Biochemist: A tryptophan juts from a β-strand at the site on our target, a PilZ domain-containing protein from Pseudomonadaceae.

The target is: MNERRKLERHHVSSSLEVYDLDSGELLGRVVDLHTEGLMLLSERPIELNRAWALQVNLPMTLNGVSEFMLDAESRWHRESMAGGQYWTGLQFTHLPDESRRCIERMVSSR

The starting nanobody is: EVQLVESGGGLVQPGGSLRLSCAASGFTFSDSHMHWVRQAPGKGLEWIGRIDDGGSTNYAPSLKSLVTISRDNSKNTLYLQMNSLRAEDTATYYCVRIGSWNGDKAPDHWGQGTTVTVSS

This is the structural model for those sequences.
């Protein structure tokens, strides 16, 4: 695994925040999560057909994990009918085993 | 015409519980994926969770022990049960119809929202 320094946490959010590991900027918040991809809600359009290295910050520690990393490709976006917000679908292109386990715990909860 | 109408908001004391409703019309509710999101004053939108057409749910991790999303397809109604409410739960709550993460053709639809105020 290539060593990549994870982003420092400076605040705790109640939502799953998604950061671009390369720039350190917040891309958006998870609004749908699946084992093969996720949907973001953001205040700016996300560039399509782009490979992203992402850090997902959890609002709390889950089994010793407060964040996880993955690679994804932005496949589509749509401006919300409410305006000023954007839905973006991202397909996972690389999902490390630790990240997969974390996602599986979240999507299997009822 | 698609309509989503939230109700059940109001003033509630910390530690209290509240059930919100979302009445849906103008589409086949039983085939839809439905979401709850909220927006606190001066903050961005926060996703609460979703329920799919088969009744399976996903929640924001910080909220999953505090909220329950359910649906009654016979009444075309979506519900959000919230427990152990705190001041930070003060927000406008929206139900939202949107397609799946992999690119549904249908546009998103939002209700007008219902306001929950948790007094300290």
């Amino acid at each position: 695994m290539n060593e990549r320094r994870k982003l420092e946490r400076h605040h705790v959010s109640s939502s799953l925040e998604v950061y671009d590991l390369d720039s350190g900027e917040l891309l958006g918040r998870v609004v749908d999560l699946h084992t093969e991809g996720l949907m973001l809600l953001s205040e700016r359009p996300i560039e399509l057909n782009r490979a992203w290295a992402l850090q997902v910050n959890l609002p709390m520690t889950l089994n010793g994990v407060s964040e996880f990393m993955l690679d994804a490709e932005s496949r589509w976006h749509r401006e919300s009918m409410a305006g000023g917000q954007y839905w973006t679908g991202l397909q996972f292109t690389h999902l490390p085993d630790e990240s997969r386990r974390c996602i599986e715990r979240m999507v299997s909860s009822r | 015409e698609v309509q989503l109408v939230e109700s059940g908001g109001g003033l509630v004391q910390p530690g209290g519980s509240l059930r919100l409703s979302c009445a849906a019309s103008g589409f086949t509710f039983s085939d839809s994926h439905m979401h709850w999101v909220r927006q606190a004053p001066g903050k961005g939108l926060e996703w609460i969770g979703r329920i799919d057409d088969g009744g399976s749910t996903n929640y924001a991790p910080s909220l999953k022990s505090l909220v329950t999303i359910s649906r009654d397809n016979s009444k075309n109604t979506l519900y959000l049960q919230m427990n152990s409410l705190r001041a930070e739960d003060t927000a406008t709550y929206y139900c939202v119809r949107i397609g799946s993460w992999n690119g549904d053709k249908a546009p998103d639809h939002w209700g007008q929202g219902t306001t929950v105020t948790v007094s300290s």

Structural biologist: The structures here are computed, so every binding effect is a prediction rather than a measurement. Numbering runs sequentially along each chain, without an antibody scheme.

Biochemist: Does W101H/N102M, in CDR3, make the binder less effective?

Structural biologist: Yes, predicted binding weakens. Binder Trp101 lies against target His34, Glu36 through Met39, Leu90 and Gln91, while binder Asn102 grazes target Trp76. The variant has no reliable pose. Histidine may cover too little surface, but the two replacements aren't separated.

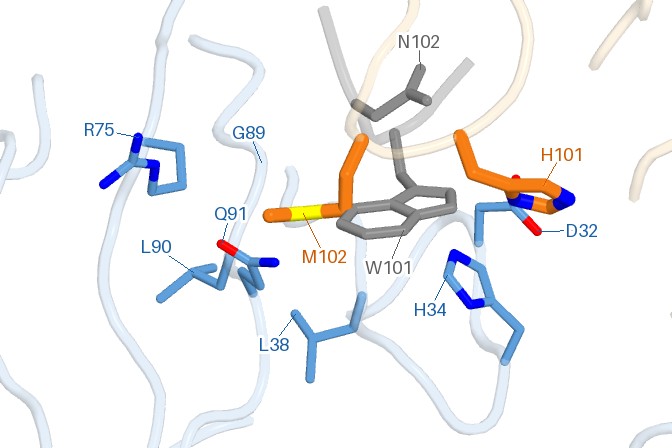
W101H/N102M near target His34, Leu38 and Gln91, with old side chains gray, new ones orange and target residues blue. Only one of the repeated predictions is pictured each time, with dashes for its possible hydrogen bonds; the text counts only contacts that most of the models share.

Biochemist: Is N58R, in CDR2, worse than the baseline, our best design so far?

Structural biologist: No, it is predicted to be equivalent. Arginine keeps the contact with target Val107 but drops asparagine's hydrogen bond to the target Leu33 backbone, so that bond seems dispensable. The baseline stays.

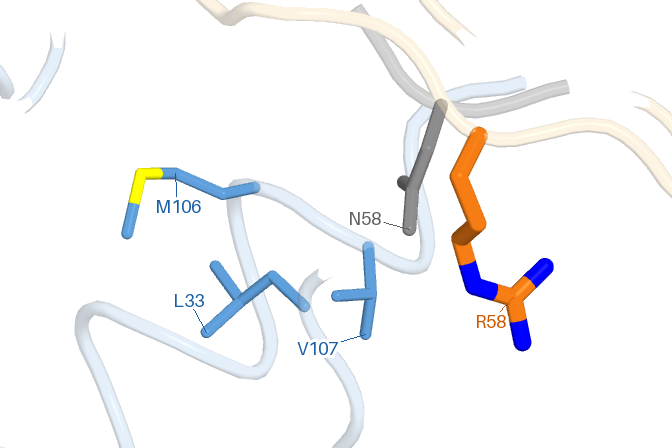
N58R beside target Leu33, Met106 and Val107.

Biochemist: True or false: N102I strengthens binding.

Structural biologist: False; modelled binding gets weaker, and the pose becomes uncertain. Asparagine's faint contact with target Trp76 doesn't explain that.

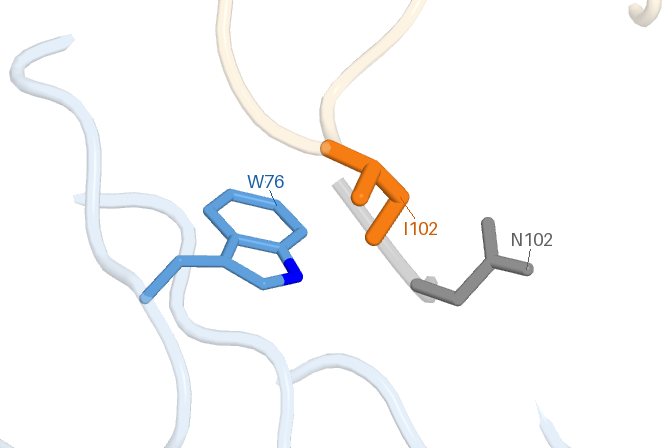
N102I overlaid on the earlier pose, near target Trp76.

Biochemist: Should I prioritize D104P/D108E?

Structural biologist: Yes, predicted binding rises, and this becomes the baseline. In CDR3, Asp104 has no steady partner, whereas proline rests on target Trp76 and Arg78 and may stiffen the loop. Binder Glu108 keeps aspartate's hydrogen bonds to target Ser80, Trp87 and the Met81 backbone. Either replacement could be responsible.

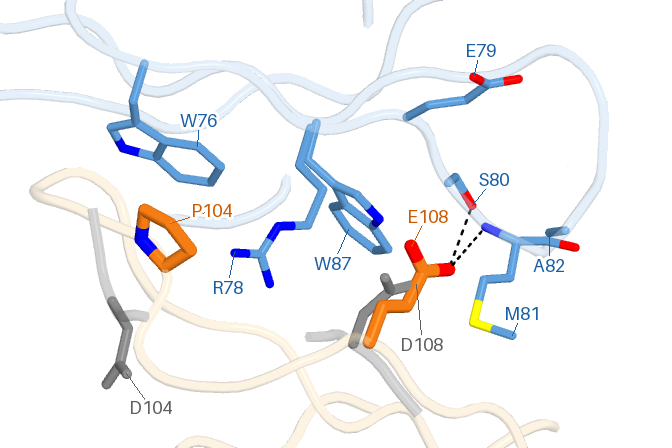
D104P/D108E with target Trp76, Arg78, Ser80, Met81 and Trp87.

Biochemist: Does H35M/G103L make the binder less effective?

Structural biologist: Yes, far less in the prediction, with no dependable pose. Methionine cannot reproduce the hydrogen bond from CDR1's His35 to the target Val31 backbone. Binder Gly103 only skims target Trp76, and leucine might crowd the loop there. Neither can be blamed alone.

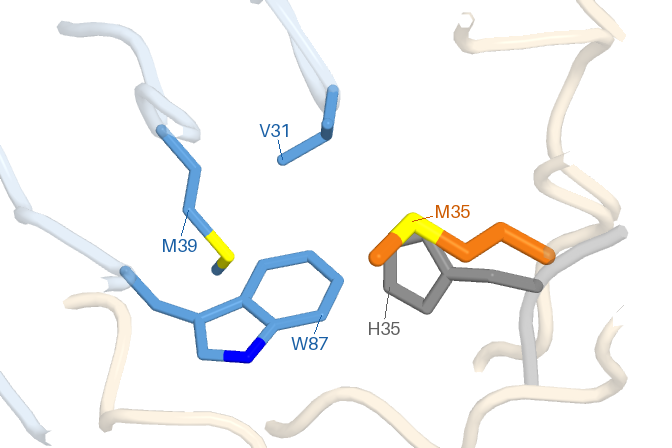
H35M near target Val31, Met39 and Trp87.

Biochemist: Is H33Y/I98L worse than the baseline?

Structural biologist: No, it is predicted to be better, and both carry forward. Binder Leu98 reaches target Met39 as well as Trp87, where the baseline's isoleucine meets only Trp87. Leucine's shape may suit that hydrophobic patch. Binder position 33 has no steady contact either way, though an indirect contribution is possible. The gain comes despite binder His35 losing its hydrogen bond.

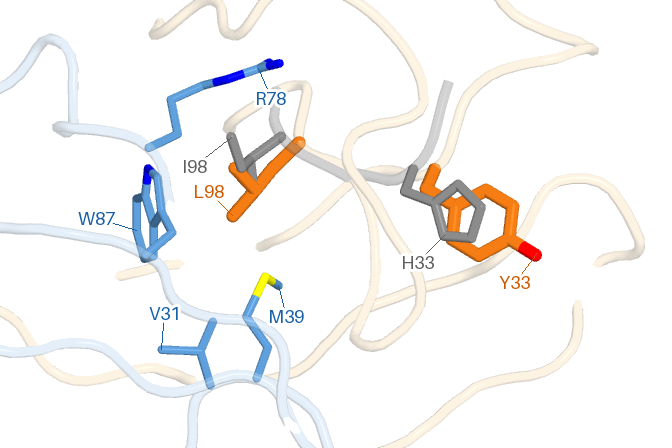
H33Y/I98L with target Val31, Met39, Arg78 and Trp87.

Biochemist: True or false: R50K/P104I strengthens binding.

Structural biologist: False; computed binding gets far weaker. Lysine preserves binder Arg50's salt bridge to target Asp32, but isoleucine loses proline's contacts with target Trp76 and Arg78. That casts suspicion on P104I, though this round doesn't isolate it.

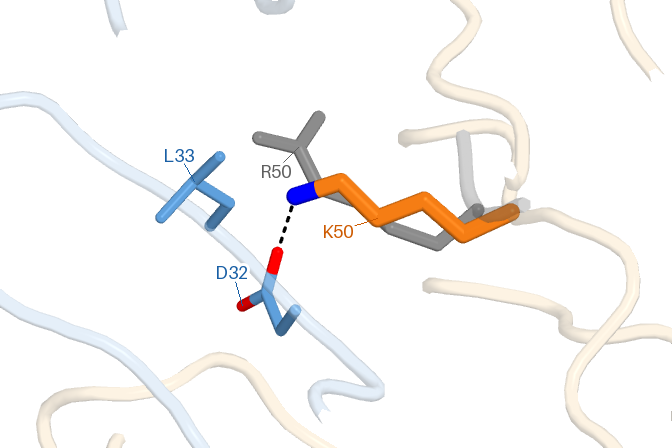
R50K beside target Asp32 and Leu33.

Biochemist: Should I prioritize W101L?

Structural biologist: No, predicted binding falls steeply, and the binder can't be placed reliably. Leucine is hydrophobic too, but probably cannot match the broad, flat ring spanning target His34, Glu36, Gly37, Leu38 and Gln91.

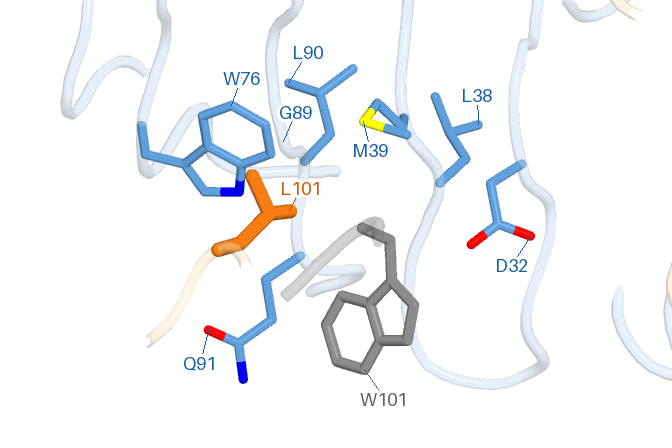
W101L overlaid on the earlier pose, near target Leu38, Met39 and Gln91.

Biochemist: Does G99R/S100D make the binder less effective?

Structural biologist: Yes, it is expected to bind far less well, and its pose is uncertain. Both original CDR3 residues brush target Met39, and the serine also lies near target Asp32 and Trp76. Arginine might crowd the loop, or the new aspartate might repel target Asp32.

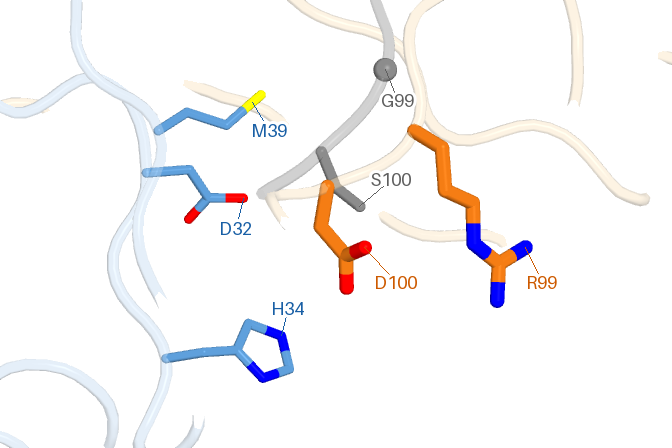
G99R/S100D near target Asp32, His34 and Met39.

Biochemist: Is R50N/G99V worse than the baseline?

Structural biologist: Yes, far worse by prediction, with no trustworthy pose. Neutral asparagine cannot form the salt bridge to target Asp32, and valine restricts a backbone that glycine leaves flexible. Either or both could matter.

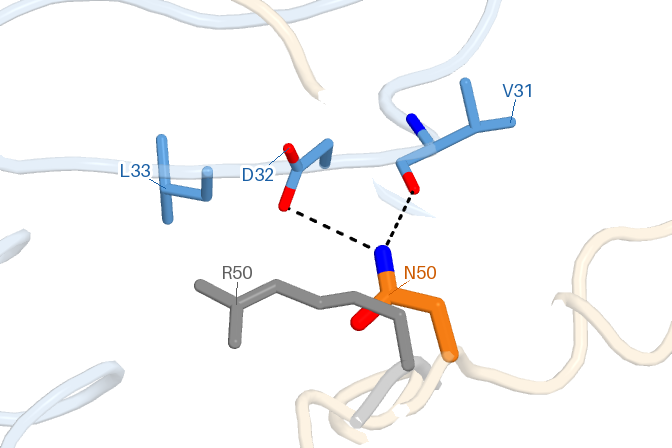
R50N near target Val31, Asp32 and Leu33.

Biochemist: True or false: H35D strengthens binding.

Structural biologist: False; predicted binding drops sharply, and no clear pose emerges. In this baseline, binder His35 only grazes target Val31, Asp32 and Met39, so lost contacts explain little. Partly burying a negative charge beside target Asp32 is a plausible cost.

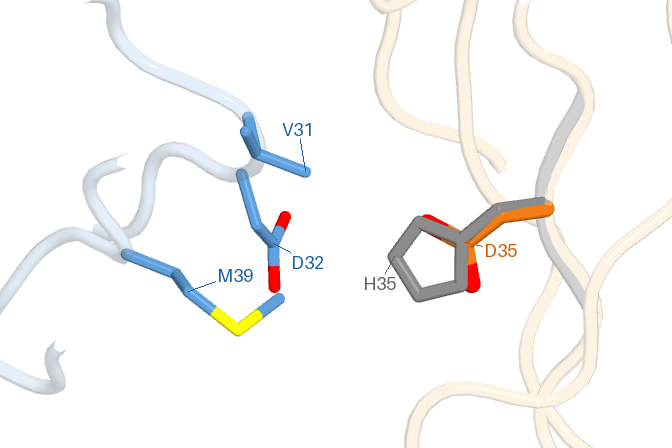
H35D overlaid on the earlier pose, near target Val31, Asp32 and Met39.

Biochemist: Should I prioritize R50K alone?

Structural biologist: No particular reason; modelled binding is essentially unchanged, and the baseline keeps arginine. Either positive side chain pairs with target Asp32. This suggests that the R50K/P104I loss comes mainly from replacing the proline.

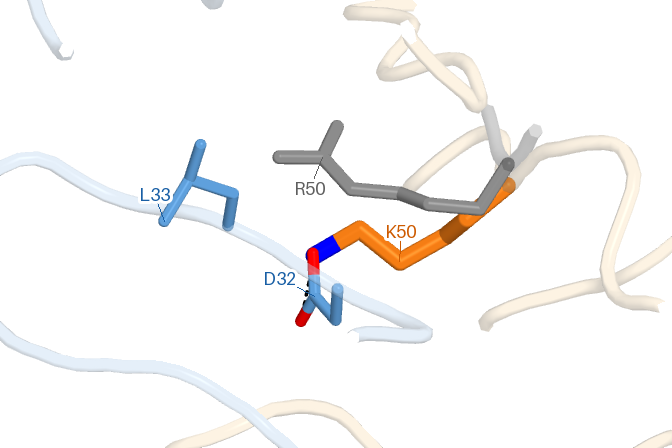
R50K with target Asp32 and Leu33.

Biochemist: Does N58L make the binder less effective?

Structural biologist: No, it is predicted to be more effective, and leucine joins the baseline. Asparagine's hydrogen bonds to target Asp32 and the Leu33 backbone give way to packing against those residues. Polar groups must shed water to bond, so a snug nonpolar contact may be the better bargain. Binder Ala60 and Pro61 also gain contact with target Ser15.

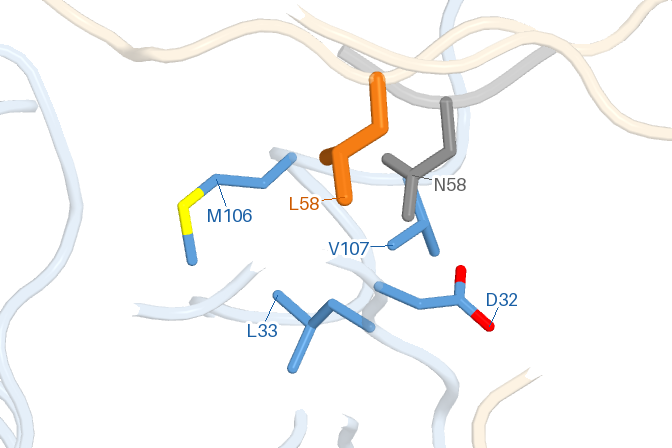
N58L with target Asp32, Leu33, Met106 and Val107.

Biochemist: Is G99R alone worse than the baseline?

Structural biologist: Yes, predicted binding is far worse. Arginine, like glycine, hardly meets target Met39, so local contacts don't explain it. Distant ones shift, with binder Glu46 losing its hydrogen bond to target Ser14. Perhaps the added bulk changes how the nanobody sits.

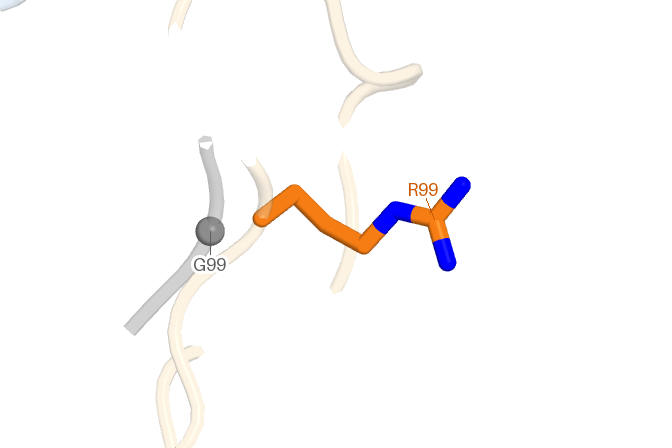
G99R, with no target residue close enough to draw.

Biochemist: True or false: W101Y strengthens binding.

Structural biologist: False; computed binding weakens. Tyrosine keeps the main-chain hydrogen bonds to target Asp32 and Trp76 and much of the packing, but loses target Met39 and Gln91. Its single ring seems too small for the site.

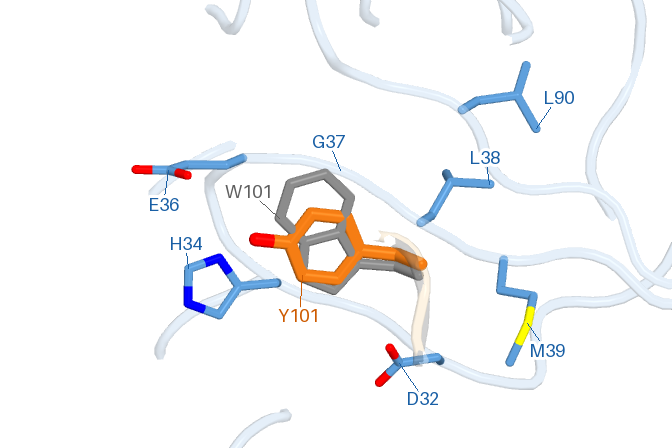
W101Y among target His34, Glu36, Gly37, Leu38 and Met39.

Biochemist: Should I prioritize K105D?

Structural biologist: Yes, expected binding rises, and this is the new baseline. The CDR3 lysine has no steady partner, while aspartate just reaches target Arg78. The backbones of binder Pro104 and Ala106 gain hydrogen bonds to that arginine, although the proline stops packing against it. Reversing the charge plausibly helps the loop settle beside a positive residue.

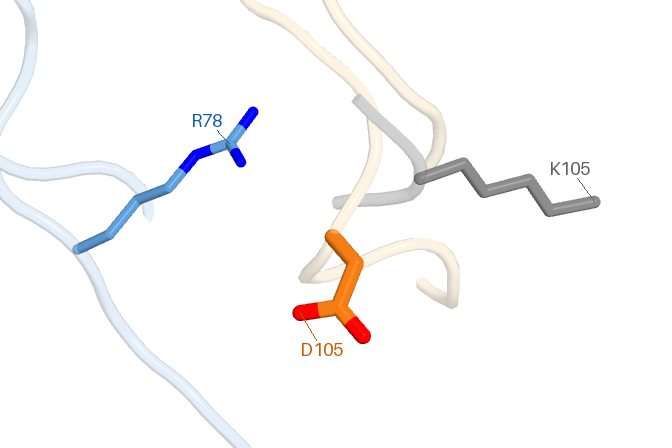
K105D beside target Arg78.

Biochemist: Does S56T make the binder less effective?

Structural biologist: No, it is predicted to be about equally effective, so serine stays. This CDR2 serine skims target Val107 and Ser109, while threonine sits more firmly against target Val107 and Ser108. Added contact doesn't always pay.

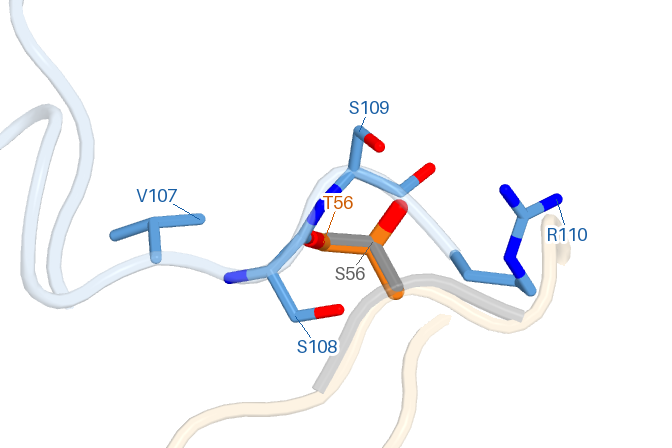
S56T near target Val107, Ser108 and Ser109.

Biochemist: Is L58I/L98E worse than the baseline?

Structural biologist: Yes, far worse in the prediction, with the pose unresolved. Glutamate would put a charge against target Met39 and Trp87, which is probably costly. Isoleucine's different branching might also disturb packing on target Asp32, Leu33, Met106 and Val107. This round can't divide the blame.

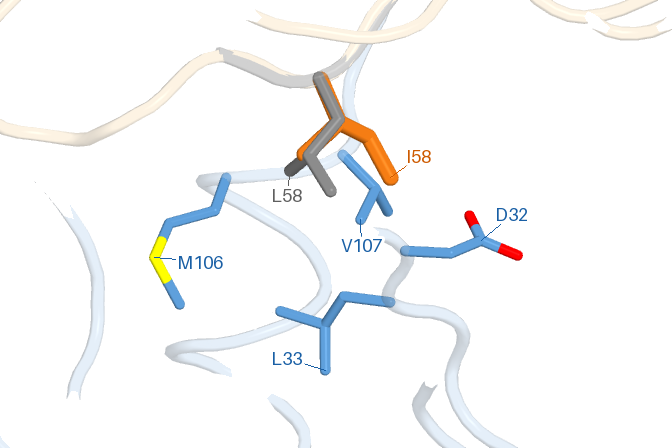
L58I overlaid on the earlier pose, near target Asp32, Leu33, Met106 and Val107.

Biochemist: True or false: W101Y strengthens binding on the current baseline.

Structural biologist: False; here predicted binding is far weaker. The main-chain hydrogen bonds survive again, but tyrosine misses target Leu90 and Gln91. Tryptophan reaches Leu90 in this baseline, so there may be more to lose.

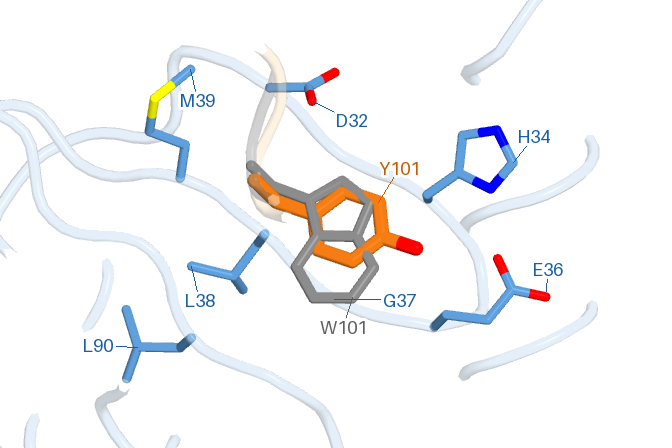
W101Y with target His34, Leu38, Met39 and Leu90.

Biochemist: Which design ranks highest overall?

Structural biologist: The one carrying H33Y/N58L/I98L/D104P/K105D/D108E, which is predicted to bind far better than the start, with a confidently modelled interface.

Its sequence is: EVQLVESGGGLVQPGGSLRLSCAASGFTFSDSYMHWVRQAPGKGLEWIGRIDDGGSTLYAPSLKSLVTISRDNSKNTLYLQMNSLRAEDTATYYCVRLGSWNGPDAPEHWGQGTTVTVSS

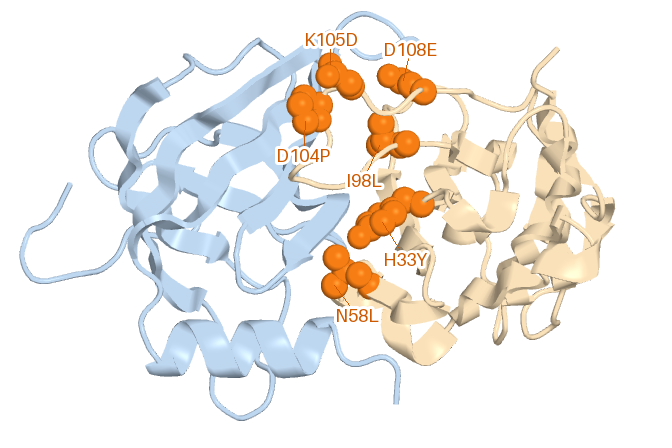
The final complex, with the target pale blue, the binder pale orange and side chains differing from the start as orange spheres.

Biochemist: What does this target want from a binder?

Structural biologist: The predictions favor tryptophan at binder position 101, spread from target His34 to Leu90 and Gln91. They favor leucine at 58, against target Leu33 and the helix bearing Met106 and Val107, and either arginine or lysine at 50, facing target Asp32.

In CDR3, they favor Pro104 on target Trp76 and Asp105 near target Arg78. Binder Leu98 covers target Met39 and Trp87, and binder Glu108 hydrogen-bonds to target Ser80 and Trp87, though neither replacement is tested alone. The framework contributes too, with Glu46, Trp47 and Ala60 through Ser62 meeting target Val30, Val31 and the loop around Ser14.

They argue against smaller side chains at binder position 101, arginine in place of Gly99, isoleucine at 102 and aspartate at 35. Less directly, from paired replacements, they also discourage a charge at 98 or giving up Pro104.